The starting design is an 86-residue helical minibinder that finds no well-defined position on its target, a four helix bundle protein from Flavobacteriales. Every structure and outcome here reflects a computed view of the interface, not a laboratory measurement.

Target sequence: MAHYNSFEELEIFKKARVLANNVWKLIQTSNLKQDFELINQINASSGSVMDNIAEGFGRGGNKEFINFLGFAKGSCCETKSQLLRCLDRGYLGEETFDELNQETQELIDQLGKFSNYLKNSEKRGSKFD

Starting binder: GIEAMEEMAKKDPTARSGMQMVEDAEEMGEEKSPQLVKNIREGKAEVAASEPKTPQLLRVLLANAVQKFLMDVDAYDKEKAKASGQ

Here is the predicted structure of the unmutated complex.
Amino acid sequence: MAHYNSFEELEIFKKARVLANNVWKLIQTSNLKQDFELINQINASSGSVMDNIAEGFGRGGNKEFINFLGFAKGSCCETKSQLLRCLDRGYLGEETFDELNQETQELIDQLGKFSNYLKNSEKRGSKFD
Amino acid sequence: GIEAMEEMAKKDPTARSGMQMVEDAEEMGEEKSPQLVKNIREGKAEVAASEPKTPQLLRVLLANAVQKFLMDVDAYDKEKAKASGQ
Repeated sequence: MAHYNSFEELEIFKKARVLANNVWKLIQTSNLKQDFELINQINASSGSVMDNIAEGFGRGGNKEFINFLGFAKGSCCETKSQLLRCLDRGYLGEETFDELNQETQELIDQLGKFSNYLKNSEKRGSKFD
Repeated sequence: GIEAMEEMAKKDPTARSGMQMVEDAEEMGEEKSPQLVKNIREGKAEVAASEPKTPQLLRVLLANAVQKFLMDVDAYDKEKAKASGQ
């Protein structure tokens, strides 16, 4: 039988899922686990990246996908901001921060380019509506 | 291949949006770098060679093709900028 929950096979969803996992590992392996307020914030924002991608795709229309890719990008920017706070508070070293920050920035860029691509297609009178 | 996916998209409105995304990505890329678009189109055809069993799977395959296409164009632009110097 066909599977209607196919967003898990999207490469951009997989990247967001990996980011959420890496944030969770940071929580579990650093002094971040003692900063309950930041934990709640970064866990929520990093989870929202993948959740927004899934919801946008699941709604089925390109206008919805555009909007939710934008929400996912915003959540990913929040995650980046919170990683900077993690660095400043000494919860991770510069090497680990650079790796996570690069991963996060690549996802921000990919979400933005995909969303902007779809928006530009709509301006040209695309049938995405 | 792509012809089979086009036939499926004609018959299923849900799959149609995925094919439109692929077509629009190719048009946008041609404005930026026609030679790179030609190379990517050949690779995208290979990625889309498998025949999906459902409209959702077709939409996933085409969305992933668009994402990869946009990433390859971006990587090409970055390499070209490096070659031109800073």

Each variant mutates the best binder so far, called the baseline, and is compared with it. Only variants that improve on the baseline are carried forward.

## D24G

Binder Asp24, in helix 2, has no assignable contacts in the starting design. After D24G, the binder shows a large gain in predicted affinity and becomes the baseline. Gly24 lightly brushes target Tyr117, Ser121 and Arg124, suggesting that removing the side chain lets the helix approach this surface.

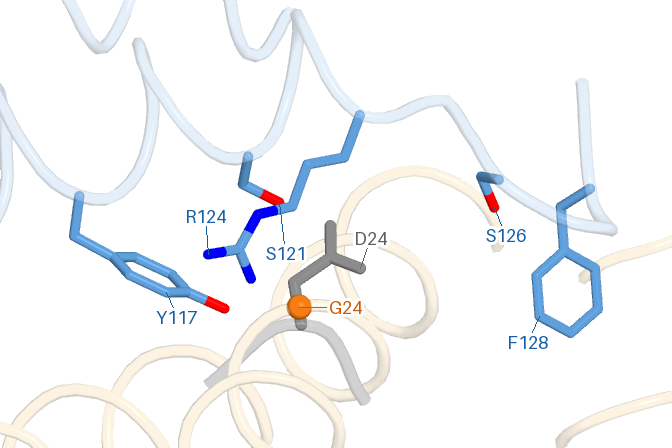
D24G near target Tyr117, Ser121 and Arg124, with the old side chain gray, the new residue orange and the target blue. Here and below, any dashes link polar atoms that lie close in one sampled model; the discussion ignores those that don't recur across predictions.

## R59K

Binder Arg59, in helix 4, lies against target Phe57 and Gly60 and hydrogen bonds to the Phe57 backbone. With R59K, predicted binding is sharply down. The binder shifts, and lysine only grazes Phe57. Lysine keeps the charge, so the loss may reflect arginine's longer reach and flat, hydrogen-bonding tip.

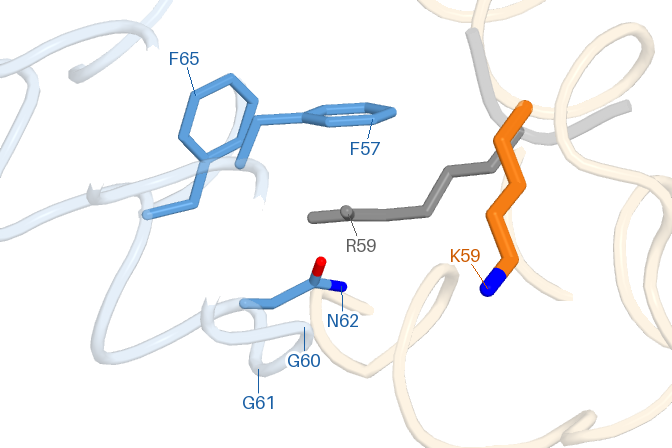
R59K beside target Phe57, Gly60 and Asn62.

## Q56E+R59K

This variant pairs the same Arg59 mutation with a change at binder Gln56, which skims target His3 and Ser6. One would expect it to bind about as tightly as the baseline. Both new residues rest on target Phe57, and binder Met21 and Ala63 gain contact with target Phe114. Q56E appears to offset the lysine's cost, perhaps by restoring packing around Phe57.

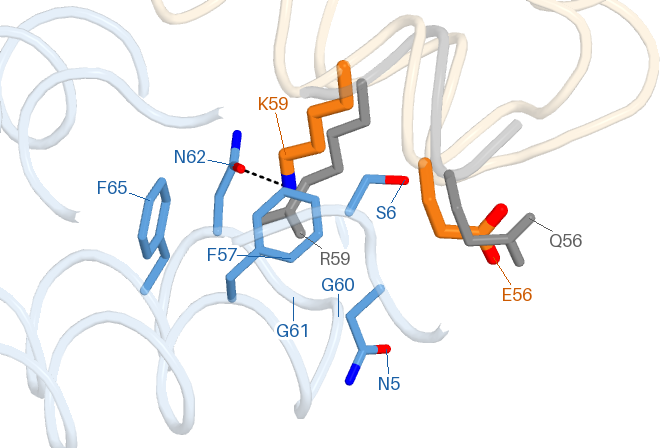
Q56E+R59K near target Ser6, Phe57 and Gly60.

## S17A+Q67M

Binder Ser17 hydrogen bonds to target Asn62, while binder Gln67 hydrogen bonds to target Gln110 and contacts Phe114. The prediction is an affinity gain, and both mutations enter the baseline. Ala17 keeps only the backbone bond to Asn62, and Met67 nestles against target Ile12, Gln110 and Phe114. This largely nonpolar patch plausibly suits methionine, although neither mutation is tested alone.

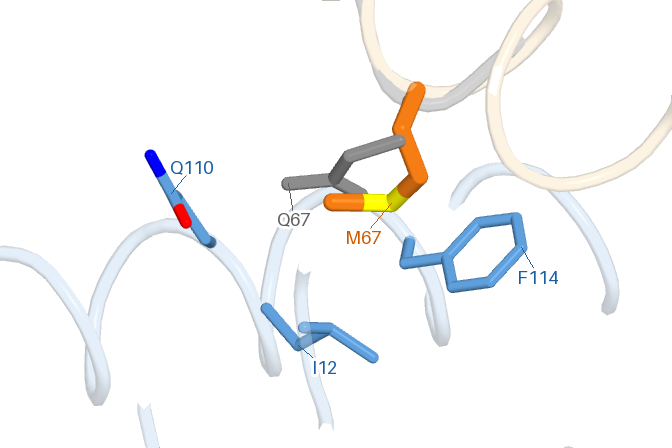
Q67M among target Ile12, Gln110 and Phe114.

## M67L

Binder Met67 spans target Ile12, Gln110 and Phe114. The complex bearing M67L is predicted to be much looser than the baseline complex. No reliable arrangement emerges. Leucine is also hydrophobic, but its shorter, branched side chain may not fit where flexible methionine does.

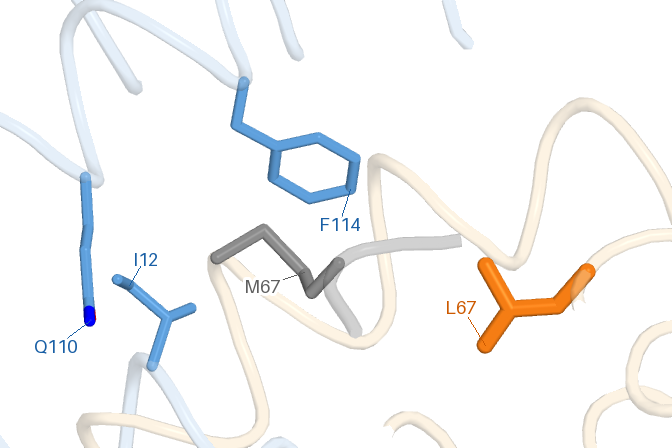
M67L laid onto the baseline pose, beside target Ile12, Gln110 and Phe114.

## M21I

Binder Met21 contacts target Phe114 and Leu118 and makes a backbone hydrogen bond to Tyr117. After M21I, modelled affinity is roughly unchanged, so methionine stays. Isoleucine keeps that bond and the Leu118 contact while trading Phe114 for target Asn62, suggesting some latitude in hydrophobic shape.

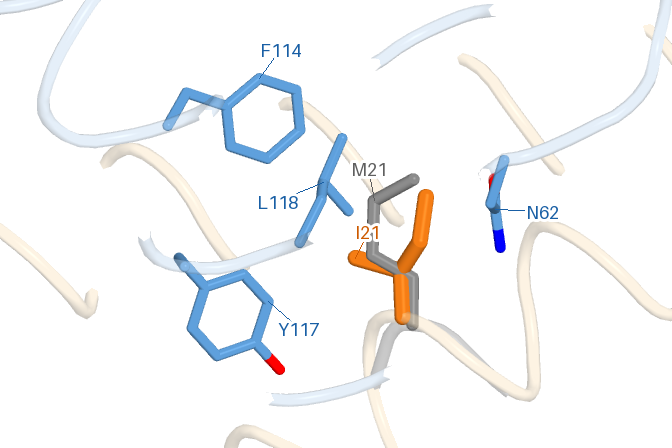
M21I near target Asn62, Phe114, Tyr117 and Leu118.

## V66W+L70F

Binder Val66 rests on target Tyr117, and binder Leu70 on both Phe114 and Tyr117. Computed binding is far down for this pair, and the binder has no settled placement. Two larger aromatic side chains may crowd the target's rings, though their effects are not separated here.

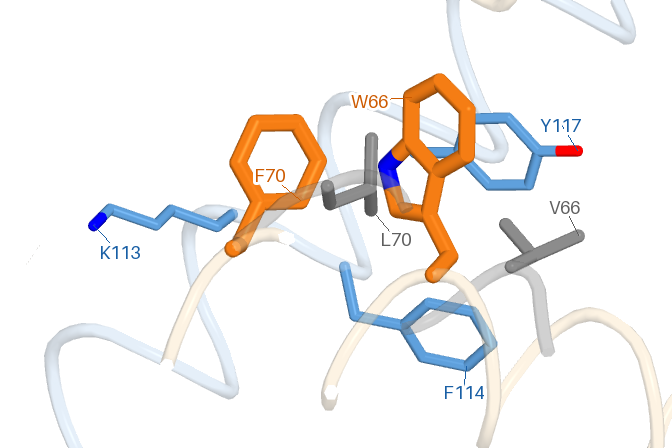
V66W+L70F near target Lys113, Phe114 and Tyr117.

## E27D

Binder Glu27, in helix 2, forms a salt bridge with target Arg124. The E27D variant is expected to bind about as well as the baseline and is not kept. The shorter aspartate scarcely reaches Arg124, so the bridge probably contributes little.

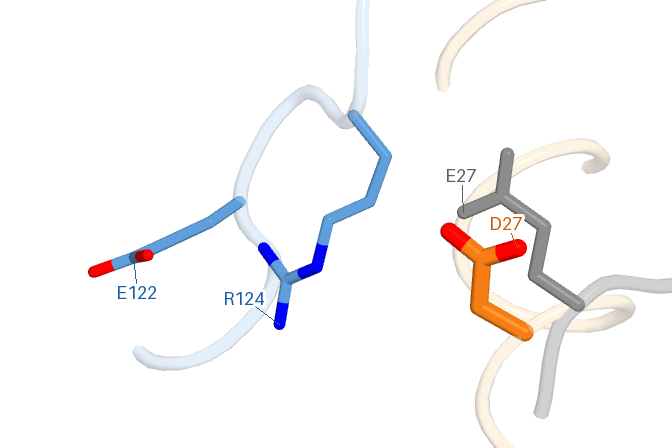
E27D near target Glu122 and Arg124.

## V60A+N64H

Binder Val60 touches target Ser6, Glu9, Leu10 and Phe57. Binder Asn64 hydrogen bonds to the backbone of target Glu9 and Glu11 and lies against Leu10 and Glu11. The pair gives a large predicted affinity loss, with no dependable binding geometry. Histidine may be unable to reproduce the amide's backbone bonds, but this variant does not isolate it.

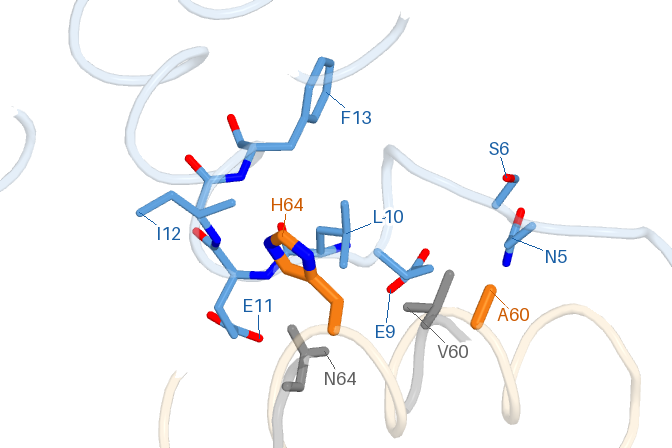
V60A+N64H laid onto the baseline pose, near target Ser6, Glu9, Leu10 and Glu11.

## L70F

Binder Leu70, which sits against target Phe114 and Tyr117, now changes alone. The modelled complex is much looser and lacks a defined orientation. L70F is thus damaging even without V66W, probably because a rigid ring fits poorly against these two aromatics.

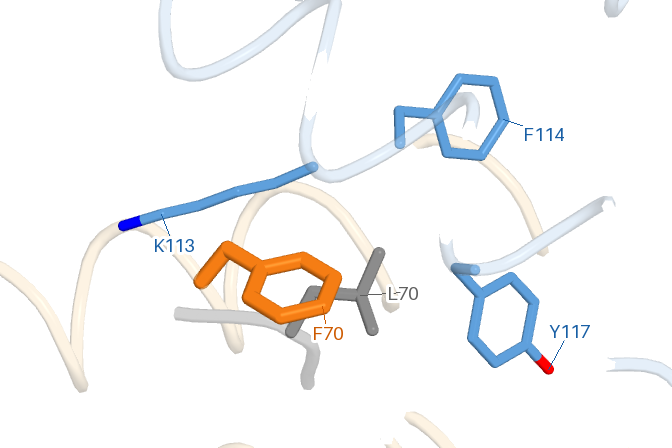
L70F beside target Lys113, Phe114 and Tyr117.

## V60A+M71D

Binder Val60 contacts target Ser6, Glu9, Leu10 and Phe57, whereas binder Met71 only grazes target Gln110. After V60A+M71D, predicted affinity rises, and this variant becomes the baseline.

Ala60 retains Leu10 and Phe57, and Asp71 forms a salt bridge with target Lys113. Binder Gln56, Leu57 and Leu70 gain contacts with target Ser6, Glu9 and Lys113, respectively, while binder Asp74 loses its packing against Lys113. The charge pair, a closer fit around alanine, or both may account for the gain. Alanine's acceptance here also points to N64H as the likelier cause of the earlier loss.

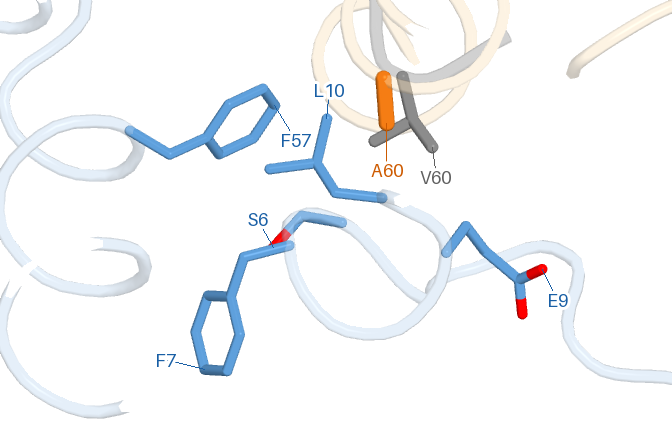
V60A among target Ser6, Glu9, Leu10 and Phe57.

## E42K+R59M

Binder Glu42, in helix 3, has no persistent target contact. Binder Arg59 touches target Phe57 and Gly60 and hydrogen bonds to Asn62 and the Phe57 backbone. Predicted binding is essentially flat, and neither mutation is kept.

Lys42 remains unengaged, while Met59 lies against target Phe57 and Phe65. Binder residues 56, 63 and 67 gain contacts as residues 17 and 21 lose some. Nonpolar packing may compensate for arginine's hydrogen bonds.

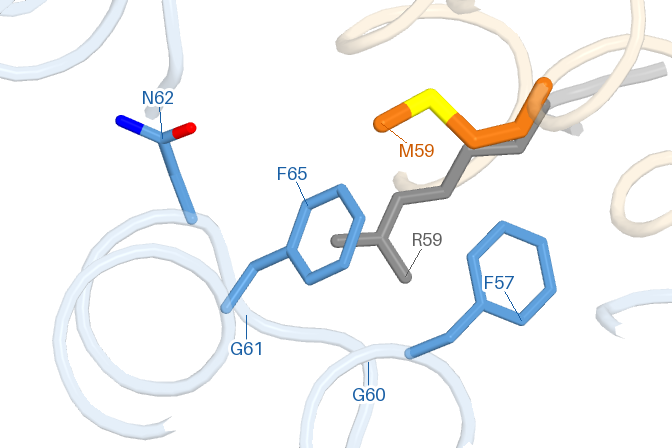
R59M near target Phe57, Asn62 and Phe65.

## E27A

In the current baseline, binder Glu27 only brushes target Arg124. One would expect the E27A variant to bind about as tightly, so glutamate stays. Alanine makes no lasting contact, while binder Gln20 picks up target Phe128. The charge at position 27 again appears dispensable.

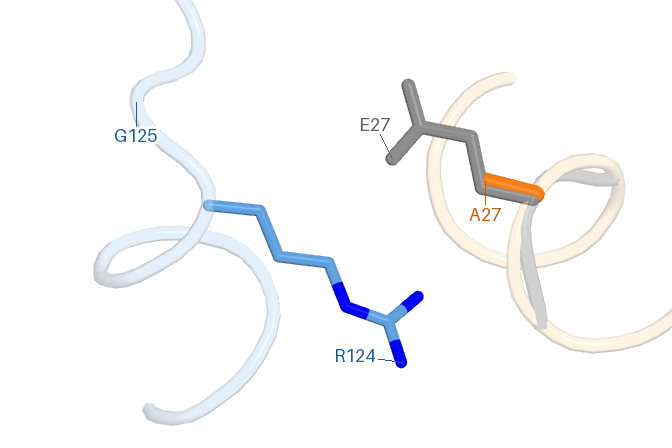
E27A near target Arg124 and Gly125.

## A17T+L70A

Binder Ala17 makes a backbone hydrogen bond to target Asn62, and binder Leu70 contacts target Lys113, Phe114 and Tyr117. The result is a large loss in computed affinity, with no credible docking. Trimming leucine probably removes useful packing, and branched threonine may crowd position 17, but either could dominate.

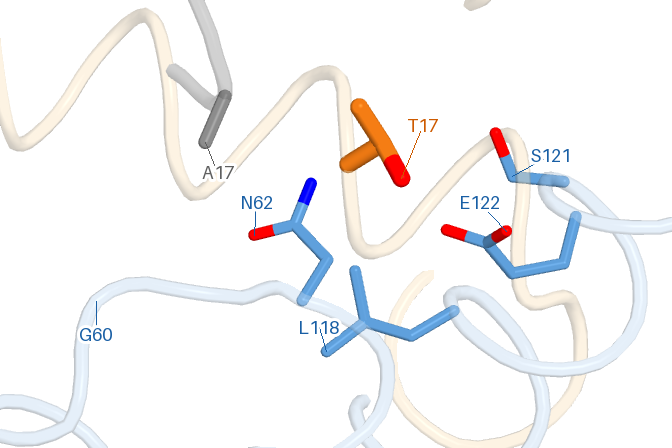
A17T laid onto the baseline pose, near target Asn62, Leu118 and Ser121.

## E31D

Binder Glu31, in helix 2, has no consistent partner on the target. The complex bearing E31D is predicted to be far looser, and its geometry is uncertain. The contacts do not explain this, though aspartate's lower preference for helices is one possible cause.

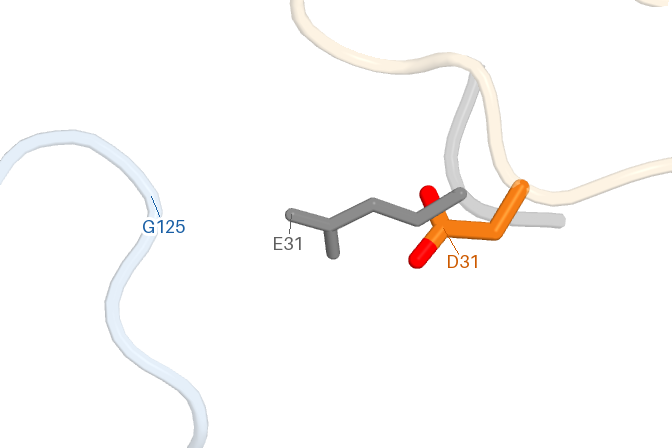
E31D laid onto the baseline pose, near target Gly125.

## Q56V

Binder Gln56, in helix 4, leans on target Ser6. After Q56V, the binder shows a loss in predicted affinity. Valine keeps Ser6 and adds target Phe57, so the contacts offer no clear explanation. Its branching next to the backbone may suit the helix less well than glutamine or glutamate.

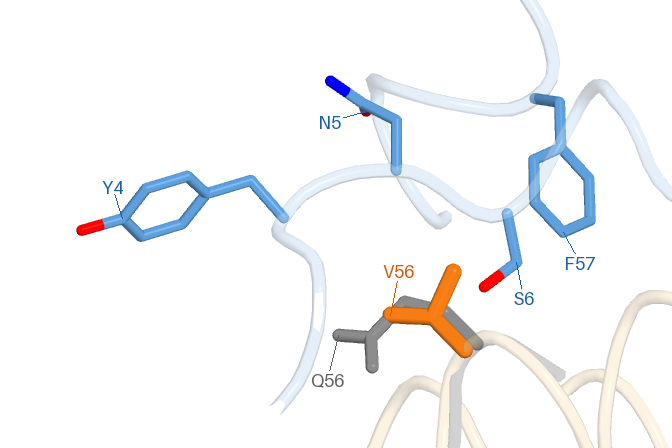
Q56V near target Ser6 and Phe57.

## A17Y+D71A

Binder Ala17 has its backbone bond to target Asn62, and binder Asp71 pairs with target Lys113. Modelled binding is steeply down, with no clear binding mode. Tyrosine may be too bulky, and alanine cannot form the salt bridge; their separate costs are unknown.

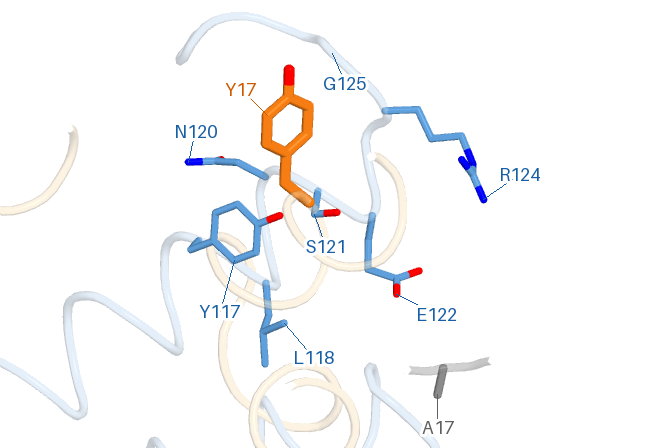
A17Y laid onto the baseline pose, near target Tyr117, Leu118 and Ser121.

## A17Q+L70M

Binder Ala17 adjoins target Asn62, while binder Leu70 sits against target Lys113, Phe114 and Tyr117. This variant is expected to bind far more weakly and cannot be placed reliably. Glutamine may overfill position 17, or methionine may pack less snugly than leucine.

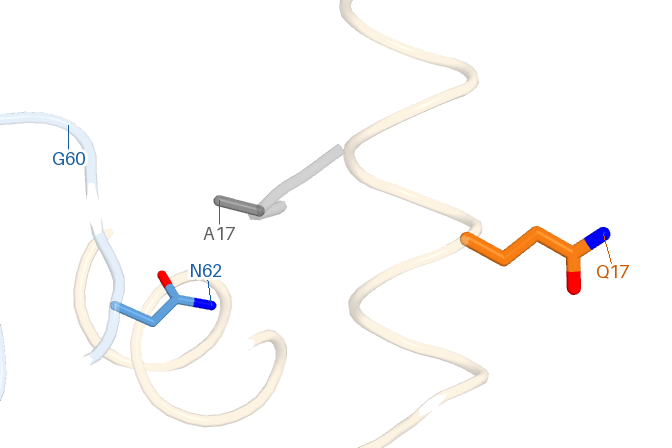
A17Q laid onto the baseline pose, near target Gly60 and Asn62.

## The resulting design

The best design carries D24G+S17A+Q67M+V60A+M71D. It has a well-defined modelled interface and is predicted to bind far better than the start.

Final binder: GIEAMEEMAKKDPTARAGMQMVEGAEEMGEEKSPQLVKNIREGKAEVAASEPKTPQLLRALLANAVMKFLDDVDAYDKEKAKASGQ

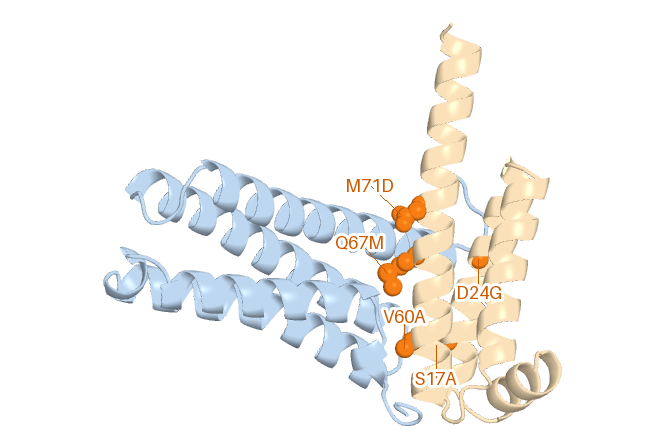
The final complex, with the target pale blue, the binder pale orange and side chains that differ from the start as orange spheres.

The predictions favor a binder that engages this target through helices 2 and 4. Binder Met21, Met28, Val66, Met67 and Leu70 cover the hydrophobic surface around target Phe114 and Tyr117. Methionine is preferred at 67 and leucine at 70, whereas 21 also accepts isoleucine. Small residues are favored at 24 and, on evidence from paired mutations, at 17 and 60.

Polar contacts flank this core. Binder Asn64 bonds to the backbone of target Glu9 and Glu11, and binder Asp71 and Asp74 pair with target Lys113. Binder Arg59 engages target Phe57 and Asn62, although methionine is tolerated there alongside E42K.

The predictions argue against aspartate at 24 or 31, valine at 56, lysine at 59 without Glu56, leucine at 67 and phenylalanine at 70. Histidine at 64 and bulky residues at 17 also look unfavorable, though they appear only in combination with other mutations.